# Mutating a minibinder against a SnoaL-like protein

The target is a bacterial SnoaL-like domain-containing protein.

Target sequence: MVGVGIRVLRAARESALTSARNEILEVFANATGDRVVVRWMCSGSNNGMFGLPADGRPVKFSGIAIWRIENGRLAECWIERAALEAYRDLTSP

Starting binder: HGEEEEEEEELRLIREGWKAIRLLLIANGFEDVAKQIPEGEVTEPTVELPLEFLALPPEYMEIIREDLGLNVVRYYDPEKKTVKVELIPLSQ

In silico complex, binder last:
């Protein structure tokens, strides 16, 4: 326990989603192989997303990550998430 | 000597790093990925994991770097369509 660090333990315990599931929808690279794109779907129960009350409402959103590859390494990542739809779902009556 | 103590510290950091990665994977719904990290006290610096690892928020790798002093390096293997994840202790 003591070895994993306090911030790691907090991140694990205070995830904004509980019962989270992730599904890879597609993965591909550009022609030169210096970009890899990952698109996924995330679902779970709200545990404080966007600073909203942790009300257990179901939430689902997609994400797209573009990874820059340098010398075989995943050197940099840009992520976009469908956050507006998730926010609207969580704030609906 | 000091080399032996430094090597033991690096092995400890690697063990703790894999424990941290496992916890974060489970917390984020990637338990099936976490199970592919060898069971027990893992001191191997490199583990091959499925592509789902790439959907884990990359901010967690910065937390591991800051908390544990480990750089988490990820390599895409286009032939196998997997990710090699390497834990590198930060040097002094």
């Amino acid at each position: 326990m003591v070895g994993v660090g306090i911030r790691v333990l907090r991140a694990a315990r205070e995830s904004a989603l509980t019962s989270a599931r992730n599904e890879i929808l597609e993965v591909f690279a550009n022609a030169t192989g210096d970009r890899v794109v990952v698109r996924w779907m995330c679902s779970g129960s709200n545990n404080g997303m966007f600073g909203l009350p942790a009300d257990g409402r179901p939430v689902k959103f997609s994400g797209i990550a573009i990874w820059r590859i340098e010398n075989g390494r995943l050197a940099e990542c840009w992520i976009e998430r469908a956050a507006l739809e998730a926010y609207r779902d969580l704030t609906s009556p | 000597h000091g080399e032996e103590e430094e090597e033991e510290e690096e092995l400890r950091l690697i063990r703790e790093g894999w424990k941290a990665i496992r916890l974060l994977l489970i917390a984020n719904g990637f338990e099936d990925v976490a199970k592919q990290i060898p069971e027990g006290e893992v001191t191997e610096p490199t583990v091959e994991l499925p592509l789902e690892f790439l959907a884990l928020p990359p901010e967690y790798m910065e937390i591991i770097r800051e908390d544990l002093g480990l750089n988490v390096v990820r390599y895409y293997d286009p032939e196998k369509k997997t990710v090699k994840v390497e834990l590198i202790p930060l040097s002094q």

Every structure and binding outcome here is computed rather than measured.

## Candidate 1: R74L, Y75F, Y76F

With R74L, Y75F and Y76F in the binder's strand 2, predicted affinity holds about steady, and the starting design remains the running best. Position 74 still hydrogen-bonds backbone to backbone with target L74, a pairing that needs no particular side chain. Both phenylalanines pack where the tyrosines did, suggesting the hydroxyls add little.

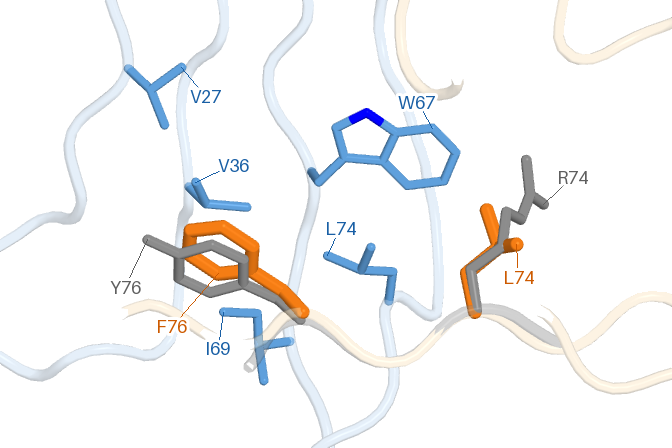
Y76F and R74L near target V36, W67 and L74, with old side chains gray, new ones orange and target residues blue. Throughout, dashed lines are the polar contacts of just the one model drawn; the discussion ignores those that don't recur across predictions.

## Candidate 2: R12L, F30R, R74K

It would seem that R12L, F30R and R74K leave predicted affinity higher, making this the running best. Position 12, in helix 1, has no steady contact either way, and K74 keeps the arginine's contacts. Loop residue 30 trades packing on target N22 for a hydrogen bond to its backbone, but brings positive charge near target R21. The contacts offer no clear reason for the gain.

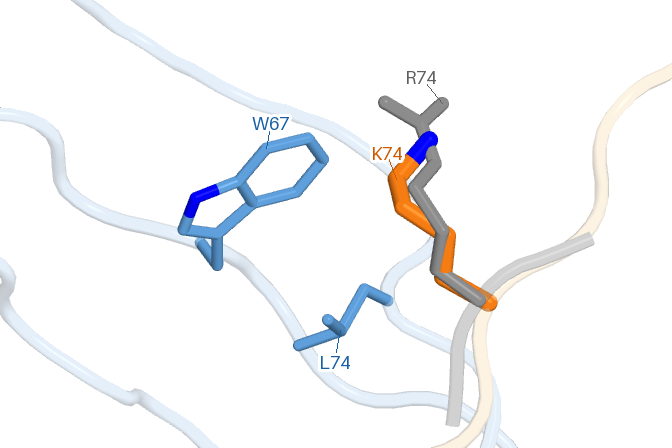
R74K beside target W67 and L74.

## Candidate 3: L23K, G29K

The L23K, G29K variant should bind less tightly than the running best, by prediction, and is dropped. In helix 1, leucine and lysine both only graze the target around L9. In the loop, K29 reaches target S19 but lacks the glycine's backbone pairing with target A20. That loss, or a charge beside the hydrophobic target helix, may be responsible.

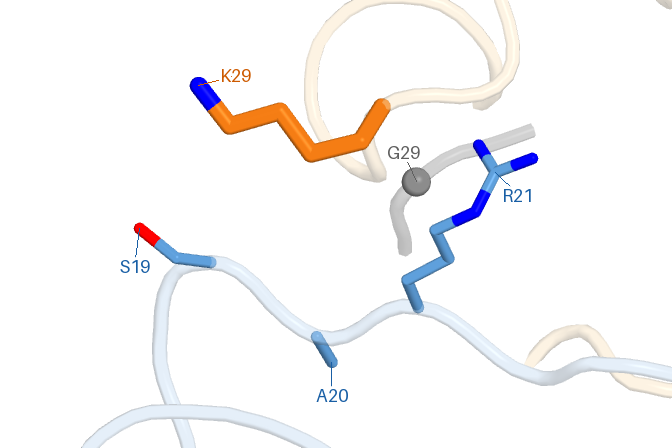
G29K beside target S19, A20 and R21.

## Candidate 4: P57N, I63K

For P57N and I63K, computed affinity is diminished, so neither is kept. Loop residue 57 goes from no steady contact to brushing target R81. In helix 4, I63 rests against target R7 and V8, whereas lysine only skims A11. A positive side chain is plausibly a poor match for a valine flanked by arginine.

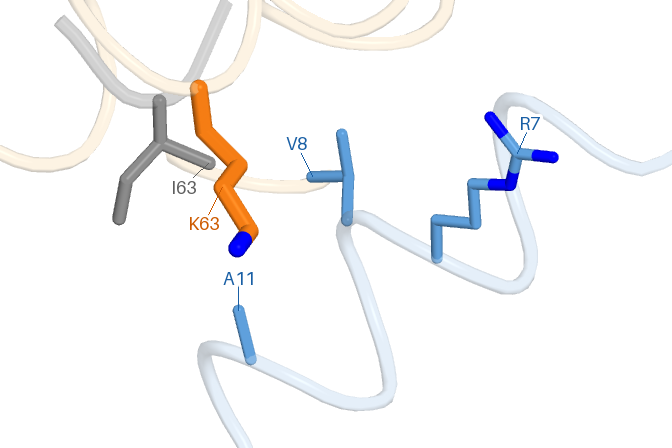
I63K near target R7, V8 and A11.

## Candidate 5: E52K, K74L

The model says E52K and K74L weaken the interface, and the running best stands. E52, in helix 3, had packed against target I24, and K74 against target W67 and L74; the variant cannot be placed reliably. Leucine at 74 was tolerated in candidate 1, so I suspect the charge reversal, though the background differs.

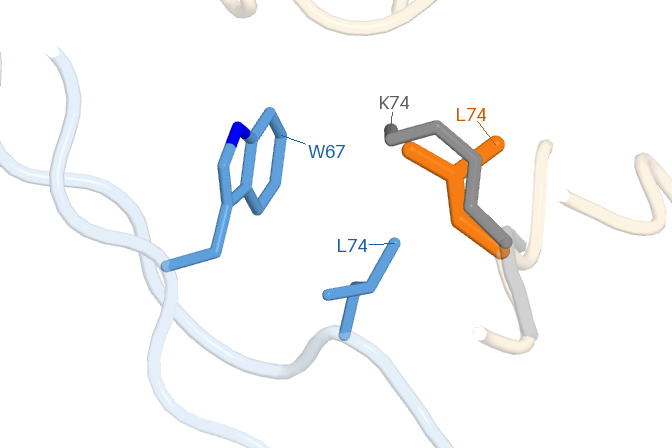
K74L with target W67 and L74.

## Candidate 6: R30F, D67E

With R30F and D67E, predicted affinity rises, giving a new running best. The restored F30 packs on target N22 and removes the like charge near R21. In helix 4, the longer E67 keeps contact with target G5 and R7, adds packing on V8, and hydrogen-bonds to the backbone of I6 instead of R7 and V8. Binder L54 also gains a backbone hydrogen bond to target W67. Either mutation could be helping.

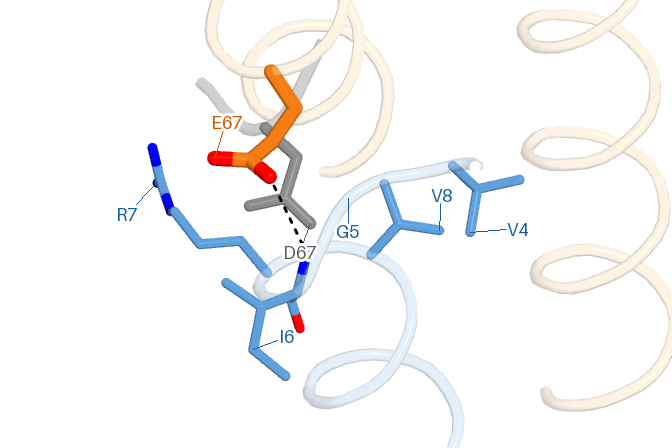
D67E against target G5, I6, R7 and V8.

## Candidate 7: L23I, G29W

L23I and G29W appear to leave modelled affinity lower and are set aside. Residue 23 moves from target L9 and A12 to V4, while binder L24 loses target A11. W29 lies on target S19 and A20, where glycine hardly made contact. Helix 1 may sit less well despite the added aromatic surface.

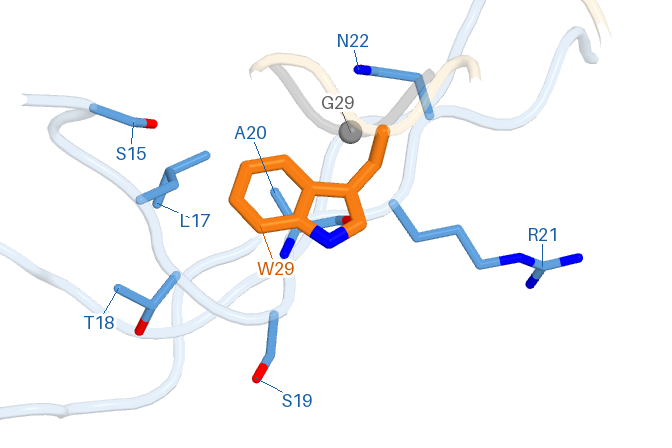
G29W along the target from S15 to N22.

## Candidate 8: L24K, F30Y, A55R

The L24K, F30Y, A55R variant is expected to bind less tightly and is not kept. L24 covers target V8, A11 and A12; lysine just grazes A12, and other helix 1 contacts fall away. Y30 adds a hydrogen bond to target N22. In helix 3, R55 retains alanine's contact with target W40 and reaches N22, but approaches target R81. Lost hydrophobic packing and charge repulsion are both plausible costs.

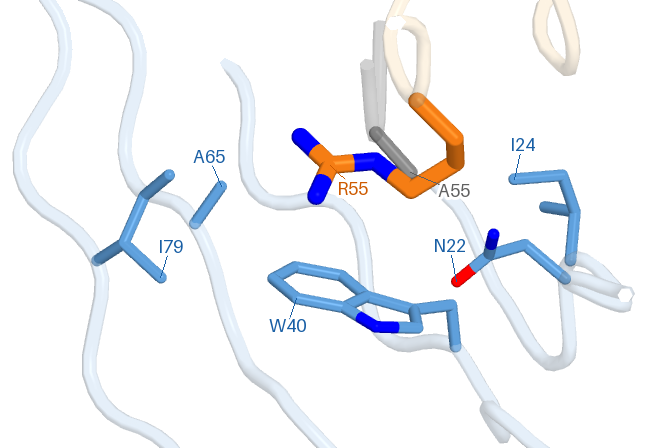
A55R near target N22, I24 and W40.

## Candidate 9: L51I, E52I

For L51I and E52I, predicted affinity is roughly retained, and the running best is unchanged. These helix 3 residues shift across the target's sheet, 51 from V27 to V36, and 52 from I24 to V38 and W67. Binder L54 loses its hydrogen bond to target W67, so the new packing may merely offset what is lost.

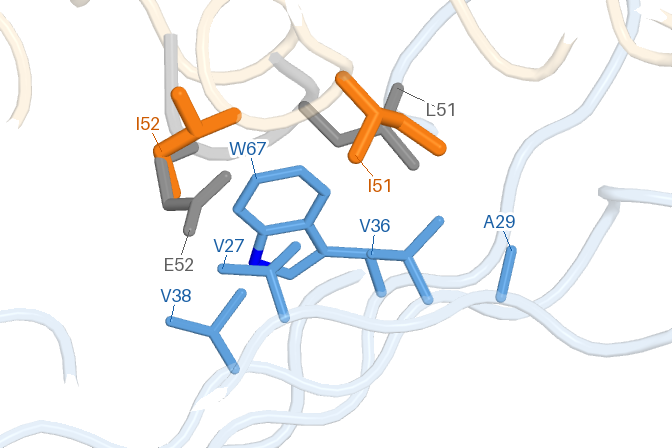
E52I and L51I near target V27, V36, V38 and W67, with the old binder superposed on the new pose.

## Candidate 10: A27E, P58G, K74F

The model says A27E, P58G and K74F greatly weaken the interface, so all are discarded. No dependable pose emerges. Previously, A27 in helix 1 met target A12, P58 in helix 4 met C77 and I79, and K74 met W67 and L74. Charge at a small nonpolar contact, loss of the proline ring and aromatic bulk at 74 could each do harm.

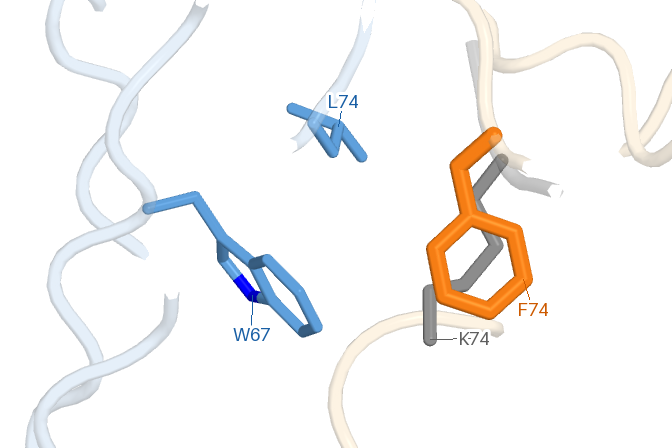
K74F with target W67 and L74.

## Candidate 11: E16R, A55V, Y75R

After E16R, A55V and Y75R, computed affinity stays about level, and the running best stands. Residue 16, in helix 1, moves from target G3 to V2. V55 keeps target W40 and adds N22. R75 still lies against target R73, but replaces the tyrosine's hydrogen bond with a like-charge encounter. These sites seem tolerant, unless gains and losses cancel.

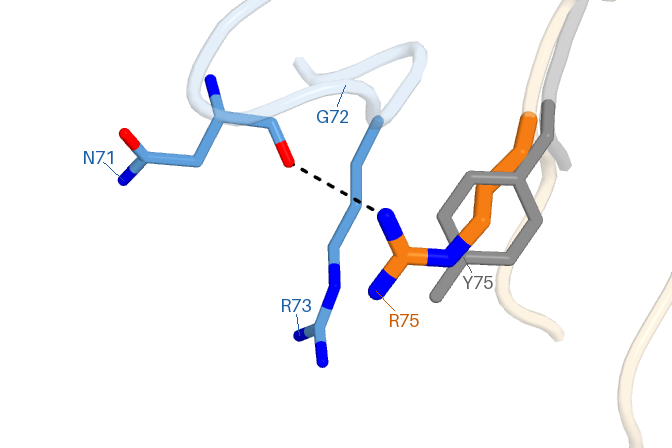
Y75R beside target N71, G72 and R73.

## Candidate 12: D32G, K74A

D32G and K74A seem to leave predicted affinity higher, and this becomes the running best. In helix 2, glycine gives up the aspartate's faint contact with target R21, while nearby binder G29 gains a backbone hydrogen bond to target N22. A74 no longer reaches target W67 but keeps its packing and backbone pairing with L74. The long side chain looks dispensable, though I cannot separate the two effects.

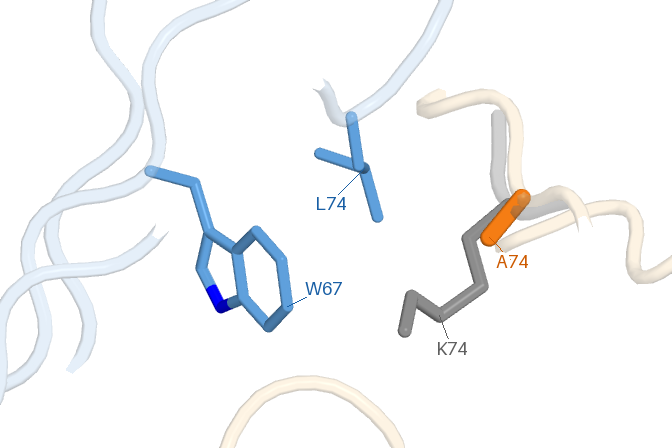
K74A beside target W67 and L74.

## Candidate 13: L12R, G32D, N71D

The L12R, G32D, N71D variant should bind less tightly, according to the model, and is dropped. Positions 12 and 32 have no steady contact before or after. In strand 2, D71 forms a salt bridge with target R73 where asparagine had no steady partner, but binder N28 loses its hydrogen bond to target S15. A new ion pair, which must pay for shedding water, need not bring a net gain.

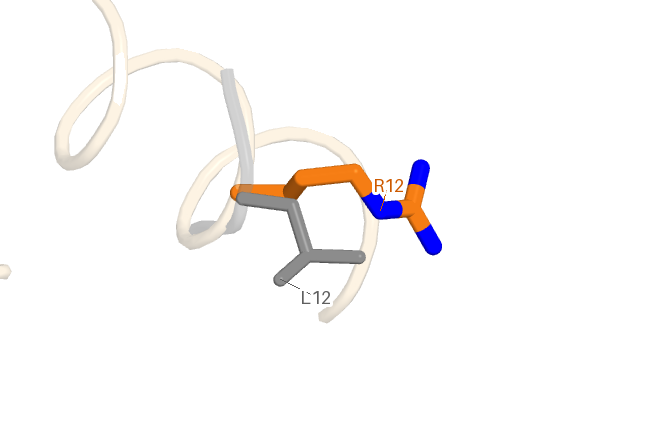
L12R, with no target residue close enough to draw.

## Candidate 14: A20V, E52Y, A74V

For A20V, E52Y and A74V, predicted affinity is sharply diminished, and none is kept. The variant has no trustworthy pose. In the running best, A20 in helix 1 fits against target V4 and V8, E52 against I24, and A74 against L74. Every replacement is bulkier, so crowding is possible, although position 74 has accepted longer side chains.

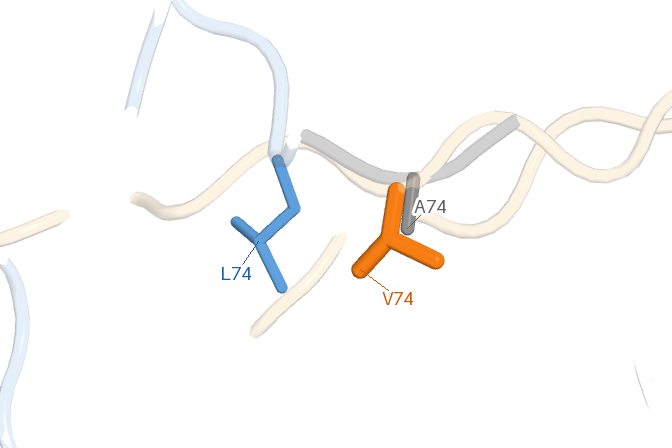
A74V with target L74.

## Candidate 15: L12R, V42H, L56F

The model says L12R, V42H and L56F strengthen the interface, making this the running best. Neither position 12 nor loop positions 42 and 56 contact the target steadily, before or after. Binder P58 regains target I79, perhaps through an indirect effect on the fold, but the contacts do not really explain the result.

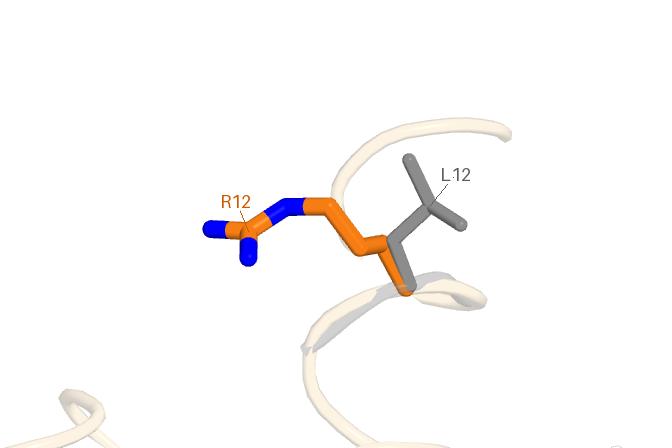
L12R, with no target residue near enough to show.

## Candidate 16: L23W, P58I

With L23W and P58I, predicted affinity falls steeply, and the running best stands. Residue 23 exchanges target A12 for L9. I58 keeps target W67 and C77 but loses the proline's contact with I79, and binder E67 loses target G5. Both replacements are hydrophobic, so shape is the likelier problem; proline may also help set the start of helix 4.

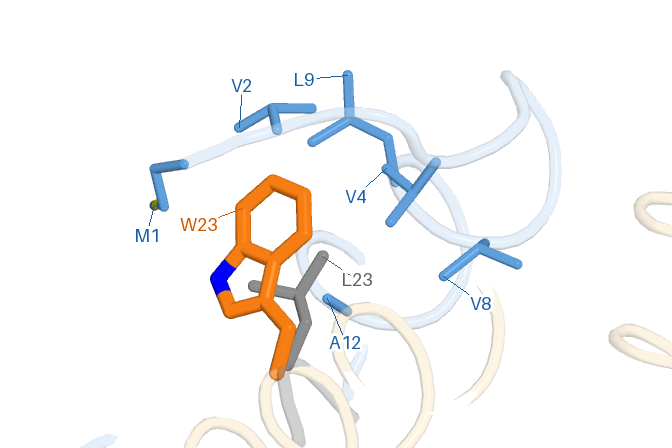
L23W near target V4, V8, L9 and A12.

## Candidate 17: A20F, L54I

A20F and L54I would seem to leave modelled affinity much lower and are discarded. F20 adds target G5 to the alanine's V4 and V8, yet binder E16 and L68 lose target G3 and V4, as though the ring pushes that segment aside. In helix 3, I54 keeps target V38 and the hydrogen bond to W67, but swaps packing on W67 and L74 for V27. Isoleucine's earlier branching may fit this hydrophobic patch poorly.

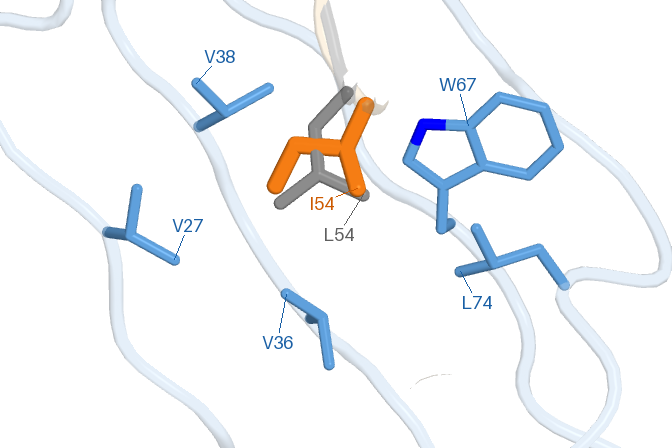
L54I among target V27, V36, V38, W67 and L74.

## Candidate 18: A74E, V83R

The A74E, V83R variant is predicted to bind less tightly and is not kept. E74 preserves the alanine's contacts with target L74, while residue 83, in strand 3, loses its slight touch on the same leucine. Binder L54 stops packing on target W67 and L74, suggesting that the new charged groups disturb this hydrophobic patch.

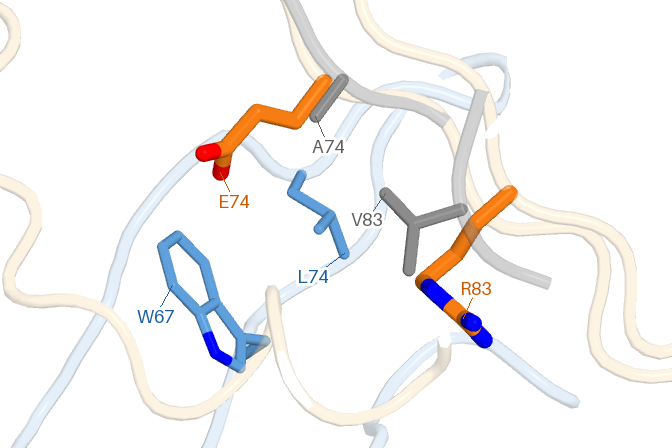
A74E and V83R near target W67 and L74.

## What the target wants

The overall best is candidate 15, carrying D32G, V42H, L56F, D67E and R74A relative to the start. It is predicted to bind far better than the starting design, with a confidently modelled interface.

Final binder: HGEEEEEEEELRLIREGWKAIRLLLIANGFEGVAKQIPEGEHTEPTVELPLEFLAFPPEYMEIIREELGLNVVAYYDPEKKTVKVELIPLSQ

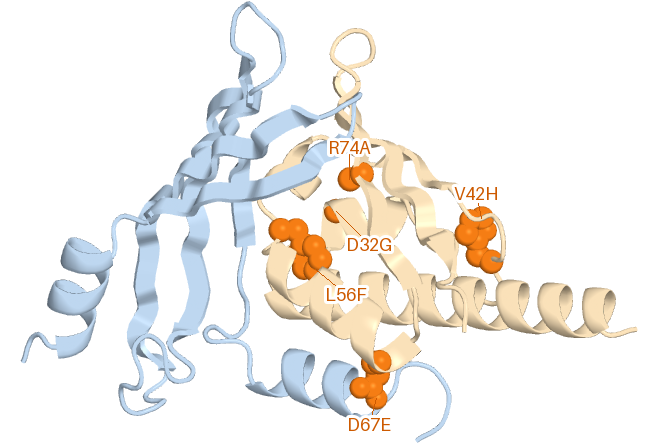
The final complex, with the target pale blue, the binder pale orange and side chains that differ from the start as orange spheres.

Mutations always came in groups, so individual preferences are inferences. Against the target helix bearing V8, A11 and A12, the predictions favor small alanines at binder 20 and 27, leucines at 23 and 24, and isoleucine at 63. Nearby, binder E66 forms a salt bridge with target R7, and E67 hydrogen-bonds to the target backbone.

On the target's sheet, they favor binder L54 against V38, W67 and L74, and binder P58 against W67, C77 and I79. Binder 74 supplies backbone pairing with target L74, for which alanine suffices. Near target N22, binder G29 and F30 are favored. Binder 16, 51, 55, 75 and 76 look more forgiving.

The predictions argue against enlarging binder 20, replacing P58 or G29, and putting charges at the nonpolar contacts of 23, 24, 27 and 63. Above all, they favor well-fitted hydrophobic side chains and preserved backbone hydrogen bonds over added bulk.